# Shaping a minibinder for a TlpA family reductase

Our target was a TlpA family protein disulfide reductase from Halieaceae.

Target sequence: MRARTVILLLLILAGCSPAPPPGKRLELDQLRGQWVLINYWATWCKPCRQEIPELNALASQYPEVAVLGVNFDGSLGEQLAQEVREMGIAFPVLEEDPAAALGVERPAVLPTTLVIDPQGLLRPALVGPQTLASLALASGQKKPAQGAGDSGVAHEN

Starting binder: QRRLSEEEYYERLMRENPEEFRRAMREFYTEVAGLSGEQADRLIREMPDDTAFQNYKRILRRR

Predicted structure:
Amino acid sequence: MRARTVILLLLILAGCSPAPPPGKRLELDQLRGQWVLINYWATWCKPCRQEIPELNALASQYPEVAVLGVNFDGSLGEQLAQEVREMGIAFPVLEEDPAAALGVERPAVLPTTLVIDPQGLLRPALVGPQTLASLALASGQKKPAQGAGDSGVAHEN
Amino acid sequence: QRRLSEEEYYERLMRENPEEFRRAMREFYTEVAGLSGEQADRLIREMPDDTAFQNYKRILRRR
């Protein structure tokens, strides 16, 4: 029994077929009830770099919306982590391109953001760079009224 | 043997005849990317030519 316990620990460590870490693949069943936005980006894509702060803001201001990234060039591991930092991405990035699993072709234009509704239905994609306002609208979110809350008067805006 | 590759052709077109380059990109957006005319016109207006070329070059190679 004592030697088997040590062997079991070694087998766990020597379990050389590790499943991908959580968040590496699109898990739609875990995201039901949420809008899911999947942003395709690349390091050579200037509009992607300019748009990413808007996606970061969406993820921060609307936490009920799942924002996920996909590197179009297919970078993995340490290289992907470096590129995420370089681009300033503050939302999770998938390592597996979800296009095949979703039954769609990979985007022909970057940036492109795939939109999945709370029922798991694919909606029209957002092609080209987006703003916080356009992202919020596309993900079923109400745009904050100018001056709401702090100003106390939003009726005329 | 100075036949331009497709990439070299479009890179040269972008520099030397940007209107013809943009017409070619509009066709790419509508015929390959499946965009509406309005969406394609917005991208032509708003996307820098250099980025449109990089989209065309890299995405075409990977389709």

None of these binders was made or tested, so every structure and binding effect is a prediction.

## The binder's helices and loops

Let's begin with L13W, E31R and Q54Y, with which the binder ended up binding worse in the prediction. They put larger aromatic side chains into helices 1 and 4 and reversed a charge in helix 2. Neither this variant nor the starting design could be placed reliably on the target, so no contacts explained the difference. The starting design remained the template, our name for the best design so far.

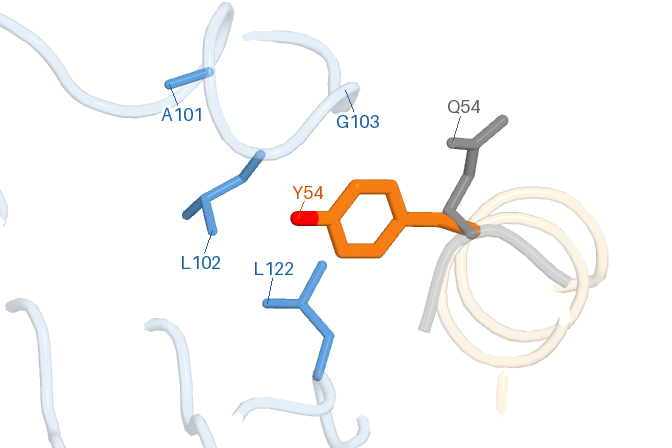
Q54Y with the target's Ala101, Leu102, Gly103 and Leu122, the old binder overlaid on the new pose, showing the old side chain in gray, the new one in orange and target residues in blue. These views use one predicted model apiece and draw its polar contacts as dashes; some don't hold up in repeat predictions, and the text doesn't count them.

The predicted grip of the N17D variant tightened, and it became the template. An amide had turned into a carboxylate in a binder loop, and the complex now had a credible pose. Yet Asp17 made no lasting contact with the target. Its effect was presumably indirect, perhaps through the shape of the loop or the binder's overall charge.

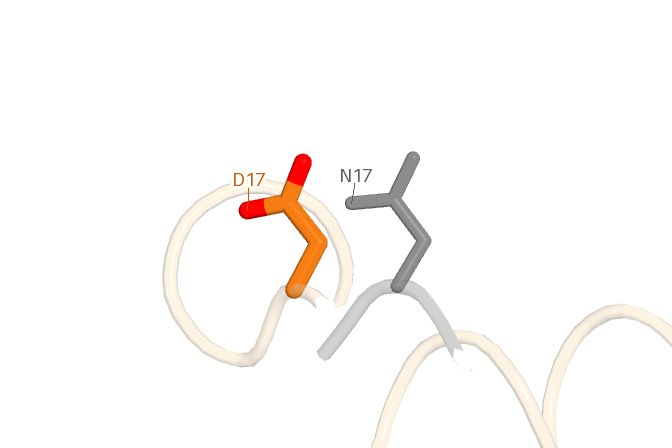
N17D, with no target residue near enough to be drawn.

When the binder underwent Q39E, M47S and R58H, its complex was predicted to form far less readily. In the template, Gln39 of helix 3 had grazed the target's Val127, Met47 in a loop had rested on the target's Pro47, and Arg58 of helix 4 had lain against the target's Trp44. The variant added an acid, shortened two long side chains and had no dependable pose. We could not tell which change mattered, and none was kept.

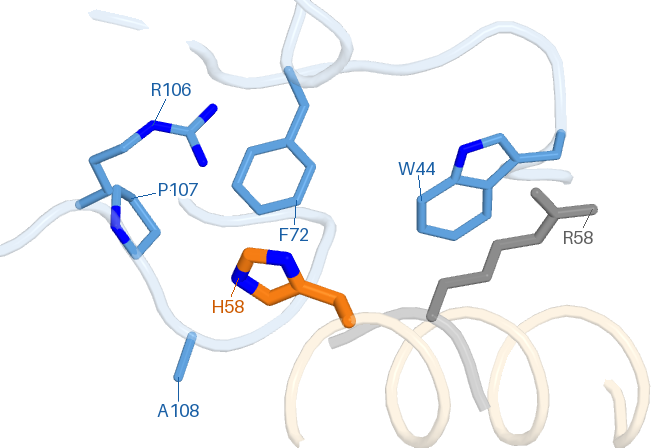
R58H with the target's Trp44, Phe72, Arg106, Pro107 and Ala108.

Next came S5A, which diminished predicted binding and was set aside. Ser5, in helix 1, had no regular contact with the target, yet removing its hydroxyl left the pose uncertain. Serine can cap the start of a helix, but the contacts themselves offered no explanation.

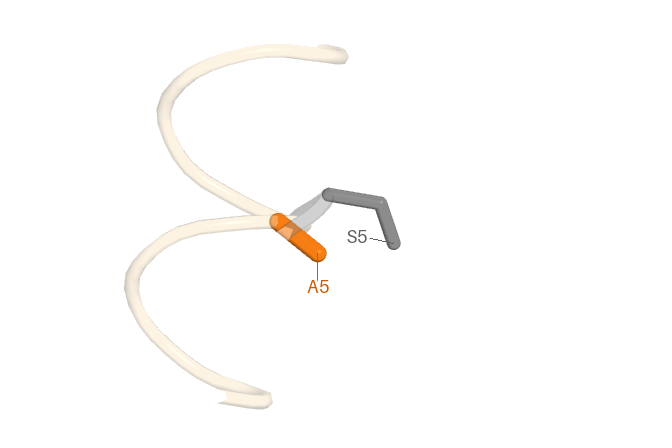
S5A, with no target residue within drawing distance.

## Beside the target's Trp44 and Val127

For Q54E, R58P and L60A, all in helix 4, predicted affinity showed a large decline from the template. Gln54 and Arg58 had both leaned on the target's Trp44, and Leu60 on its Ala108. Proline lacks the backbone hydrogen that a helix relies on, and alanine offers much less nonpolar surface than leucine. Either might explain why the pose became unreliable, as might the new charge beside the tryptophan ring.

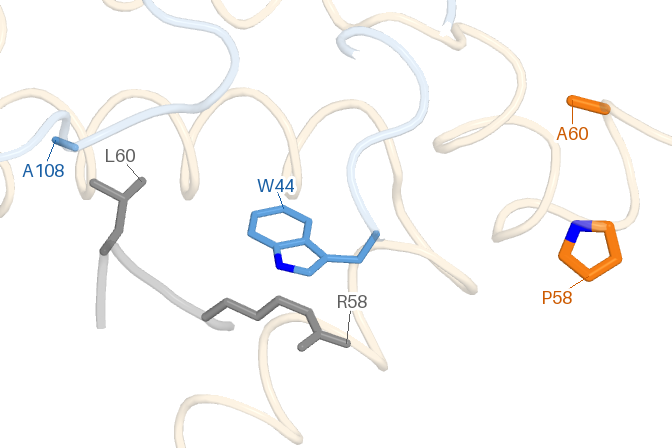
R58P and L60A with the target's Trp44 and Ala108.

Judged against the template, the Q39E variant's predicted hold was looser. This time the substitution stood alone. Gln39 had only brushed the target's Val127, and with a charged side chain of similar size there, the binder had no clear placement. So slight a contact hardly accounted for that, and the template stayed as it was.

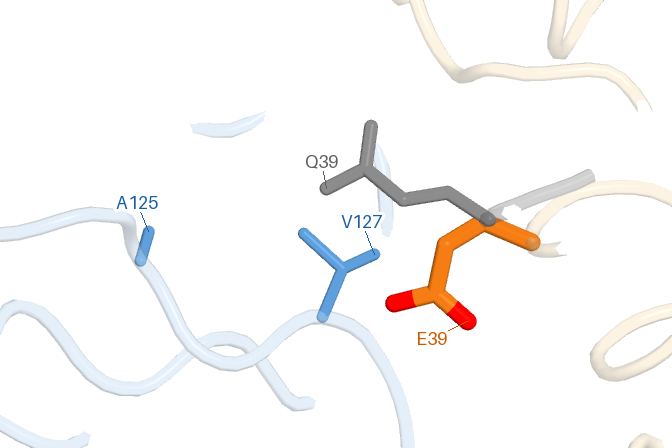
Q39E with the target's Ala125 and Val127.

As for L43W with R63M, the binder ended up binding far worse in the model, with no trustworthy pose. Leu43, in helix 3, had nestled against the target's Val109 and Val127, where a rigid tryptophan may have been too bulky. Arg63, at the binder's tail, had formed a salt bridge with the target's Glu105, hydrogen-bonded to the backbone of its Arg106 and touched its Ala108. Methionine could supply neither polar interaction, so both substitutions were plausible culprits.

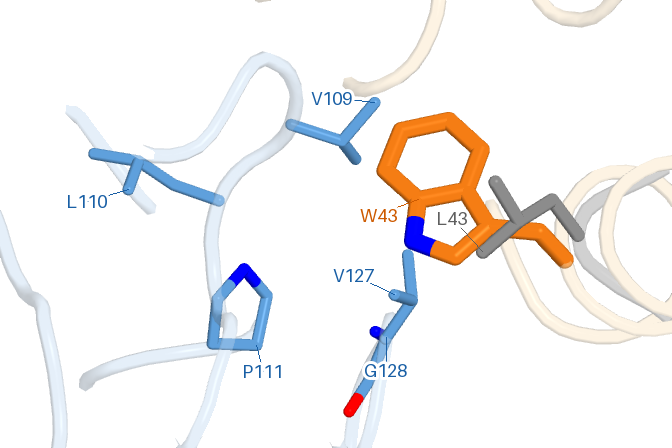
L43W with the target's Val109, Leu110, Pro111, Val127 and Gly128.

The computed grip of the variant carrying A52I, R58H and L60M loosened, and its pose was uncertain. Within helix 4, Ala52 had made no consistent target contact, while Arg58 had met the target's Trp44 and Leu60 its Ala108. Isoleucine's branched side chain suits a helix less well than alanine, and methionine is floppier than leucine, but no single cause could be separated out. We still had the N17D template.

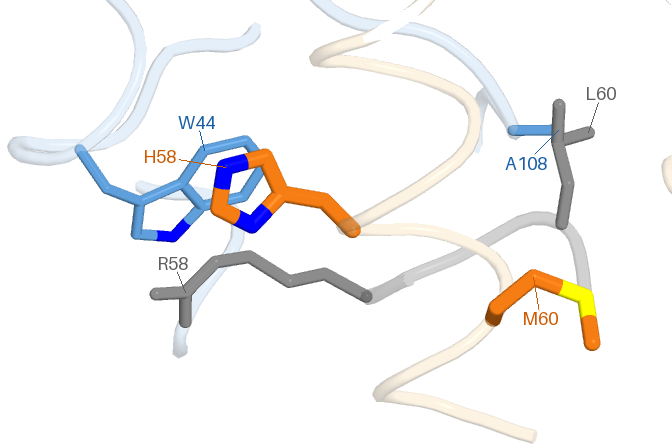
R58H and L60M with the target's Trp44 and Ala108.

When the binder underwent F28V and Q39E, the complex was expected to form far more readily, and both were carried forward. Position 28, in helix 2, had no persistent target contact as phenylalanine or as valine, and Glu39 gave up the light touch that Gln39 had made on the target's Val127. Recall that Q39E alone had done worse on this same template. Adding F28V therefore made the difference, perhaps by changing how the binder's helices settled together. F28V was never tried alone, so we could not say whether it needed the glutamate.

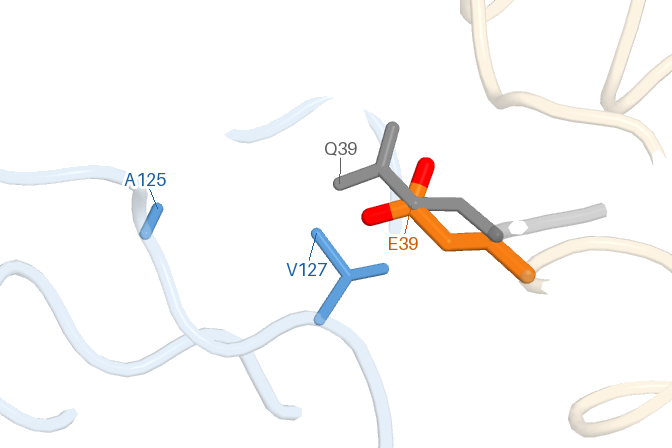
Q39E with the target's Ala125 and Val127.

## Around the target's Val109 and Pro47

Then we came to R42S, N55F and R63H, which greatly diminished predicted binding and left no reliable pose. Arg42, in helix 3, had hydrogen-bonded to the backbone of the target's Val127. Asn55, in helix 4, had fitted against the target's Trp44 and Val109 while bonding to the backbone of its Leu110. Arg63 at the tail had paired with the target's Glu105 and touched its Ala108. Serine is short, phenylalanine has no hydrogen-bonding group on its side chain, and histidine is mostly uncharged, so three polar links were probably compromised at once.

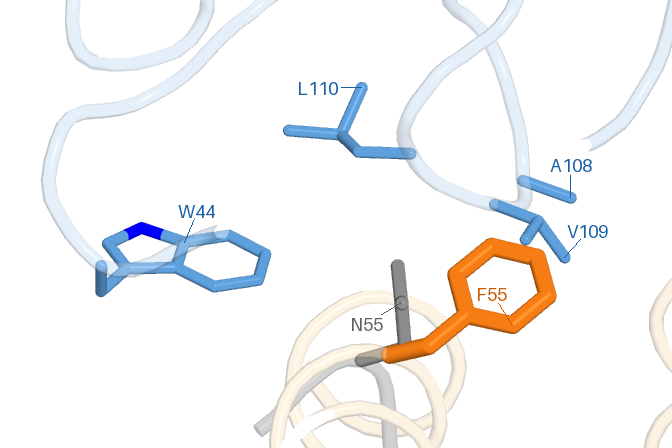
N55F with the target's Trp44, Ala108, Val109 and Leu110.

For V32E, M47S and R58H, predicted affinity improved on the template, and all three were kept. Position 32, in helix 2, had no stable target contact before or after. Ser47 only skimmed the target's Pro47, where methionine had packed. His58 retained the contact with the target's Trp44 and added its Phe72, a sensible setting for a flat ring.

The neighbors shifted too. The binder's Leu35 gained the target's Val109, and the binder's Glu46 gained the target's Pro129. The binder's Pro48 moved from the target's Pro47 to its Lys46, while the binder's Ile59 lost both aromatic partners, Trp44 and Phe72. Since M47S and R58H had appeared in poorer variants earlier, their value seemed to depend on the surrounding sequence.

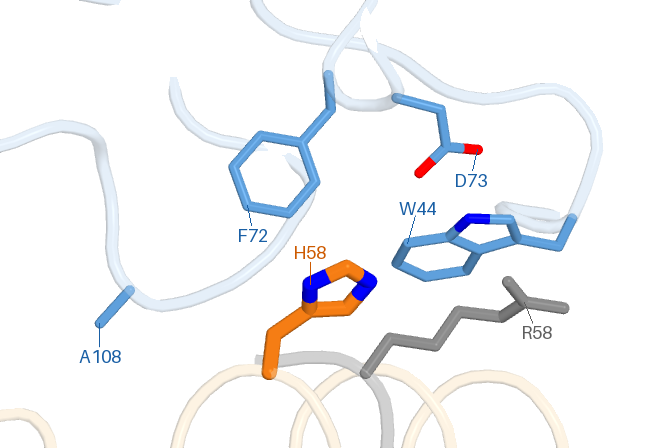
R58H with the target's Trp44, Phe72, Asp73 and Ala108.

Judged against this template, the variant with L35I, S47A and P48V had a far looser predicted hold and no convincing pose. All three sat in binder loops. Leu35 had touched the target's Val109 and Val127, Ser47 had grazed its Pro47, and Pro48 had rested on its Lys46. Isoleucine branches closer to the backbone than leucine and might have fitted the valines poorly. Losing the serine hydroxyl or the rigid proline could equally have unsettled the loop leading into helix 4.

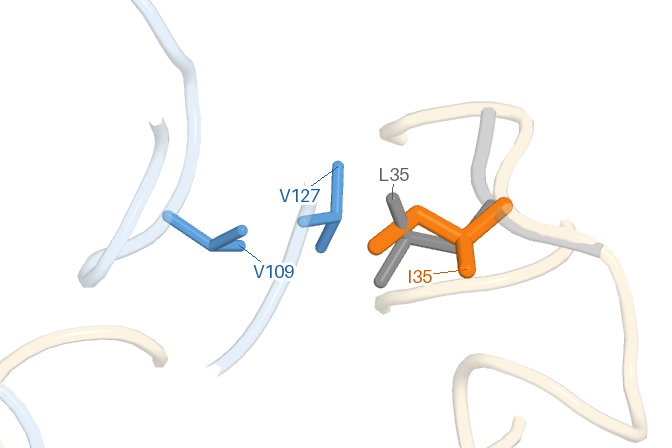
L35I with the target's Val109 and Val127.

## Along the target's Pro129 and Glu105

As for S5A, E27R and R42K, the binder ended up binding better in the prediction, and this became the template. Positions 5 and 27, in helices 1 and 2, had no sustained target contact either way. Arg42 had by now been hydrogen-bonding to the backbone of the target's Val127 and Pro129. Lys42 kept the Pro129 bond and packed along the target's Gly128 and Pro129, as a slender chain with a charged tip can. That was the visible change, but the gain belonged to the trio, including an S5A that had hurt on its own in an earlier template.

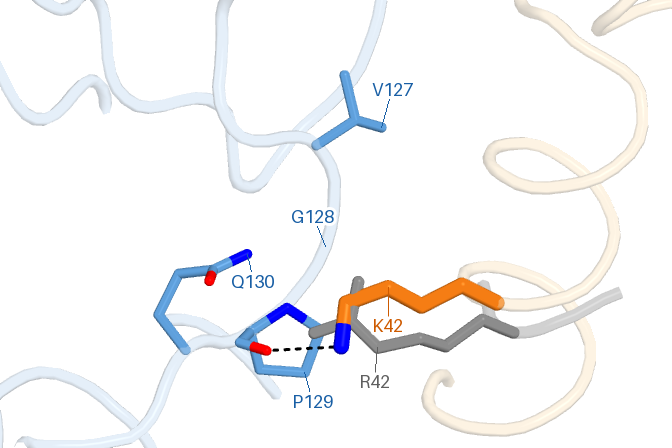
R42K with the target's Val127, Gly128, Pro129 and Gln130.

The modelled grip of the K42R, E46Q and N55Y variant loosened sharply, and its placement became doubtful. In helix 3, Lys42 and Glu46 had both met the target's Pro129, although arginine had served at position 42 in earlier templates. In helix 4, Asn55 had touched the target's Val109 and bonded to its Leu110 backbone. Both aromatic replacements for Asn55 had now appeared in much poorer variants. That suggested a site suited to a compact amide, though neither was tested alone.

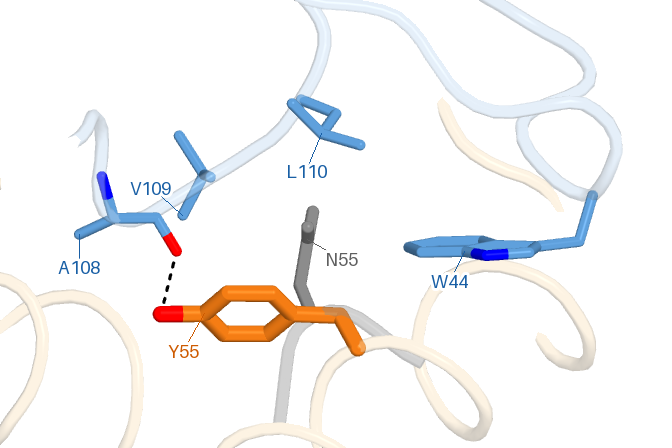
N55Y with the target's Trp44, Ala108, Val109 and Leu110.

When the binder underwent E39L, E46F and Q54I, the complex was predicted to form far less readily. In this template, Glu39 lay against the target's Val127, the binder's Glu46 against the target's Pro129, and Gln54 against its Trp44. Those partners are largely nonpolar, so greasier side chains might have looked attractive, yet no firm pose emerged. Perhaps the original residues packed with their carbon chains while keeping their polar tips in water.

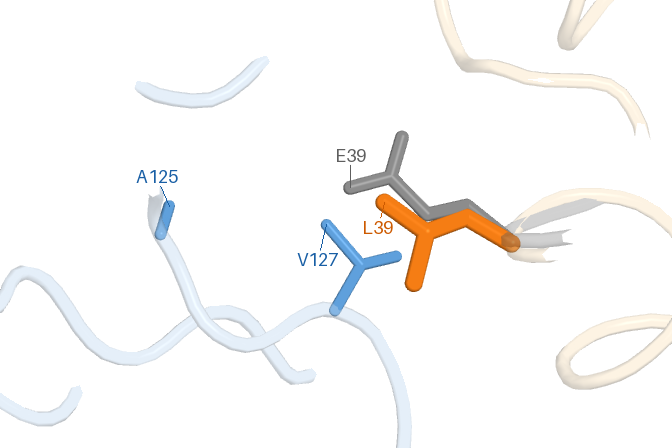
E39L with the target's Ala125 and Val127.

We then examined E46I with R62Y, which greatly diminished computed binding and left the pose unresolved. Glu46, in the binder's helix 3, had packed on the target's Pro129. Arg62, in helix 4, had formed a salt bridge with the target's Glu105 and touched its Ala108. Tyrosine could not replace that positive charge, and isoleucine may have lacked glutamate's reach. Neither was kept.

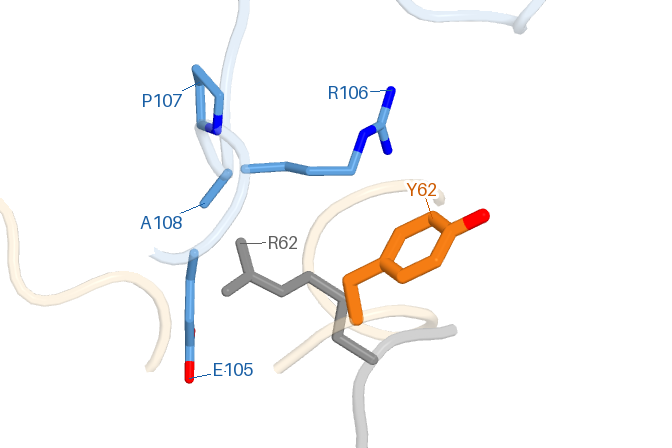
R62Y with the target's Glu105, Arg106, Pro107 and Ala108.

## The interface as a whole

The best design was the template that emerged from S5A, E27R and R42K, also carrying N17D, F28V, V32E, Q39E, M47S and R58H. It was predicted to bind far better than the start, with a well-defined interface.

Final binder: QRRLAEEEYYERLMREDPEEFRRAMRRVYTEEAGLSGEEADKLIRESPDDTAFQNYKHILRRR

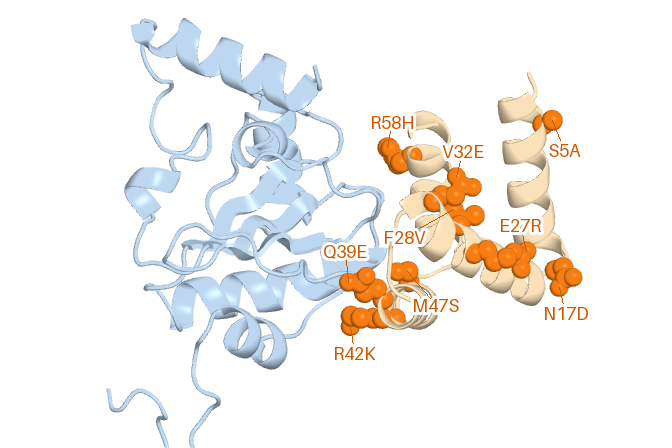
The whole final complex, with the target in pale blue, the binder in pale orange and side chains that differ from the start as orange spheres.

So what did this target want? The predictions favored nonpolar packing on its Val109 and Val127, supplied by the binder's Leu35 and Leu43, with Tyr29 joining at Val109. Nearby, they favored long polar side chains on the binder: Glu39 against the target's Val127, and Lys42 and Glu46 against its Pro129, with the lysine bonding to the backbone.

In helix 4, the favored arrangement put the binder's Thr51, Gln54 and His58 around the target's Trp44, with the histidine ring also reaching Phe72. Small polar side chains addressed the target's backbone, Thr51 at Lys46 and Asn55 at Leu110. The binder's Asp50 paired with the target's Lys46, on which Pro48 also rested, and the binder's Arg62 paired with the target's Glu105.

The predictions disfavored variants with bulky aromatics at binder positions 43 or 55, proline within helix 4, hydrophobic replacements for the binder's Glu46, or no positive charge where it had met the target's Glu105. Those warnings came from combined substitutions, so each remained an inference. Positions away from the interface mattered as well, and a substitution disfavored in one sequence could belong to a favored design in another.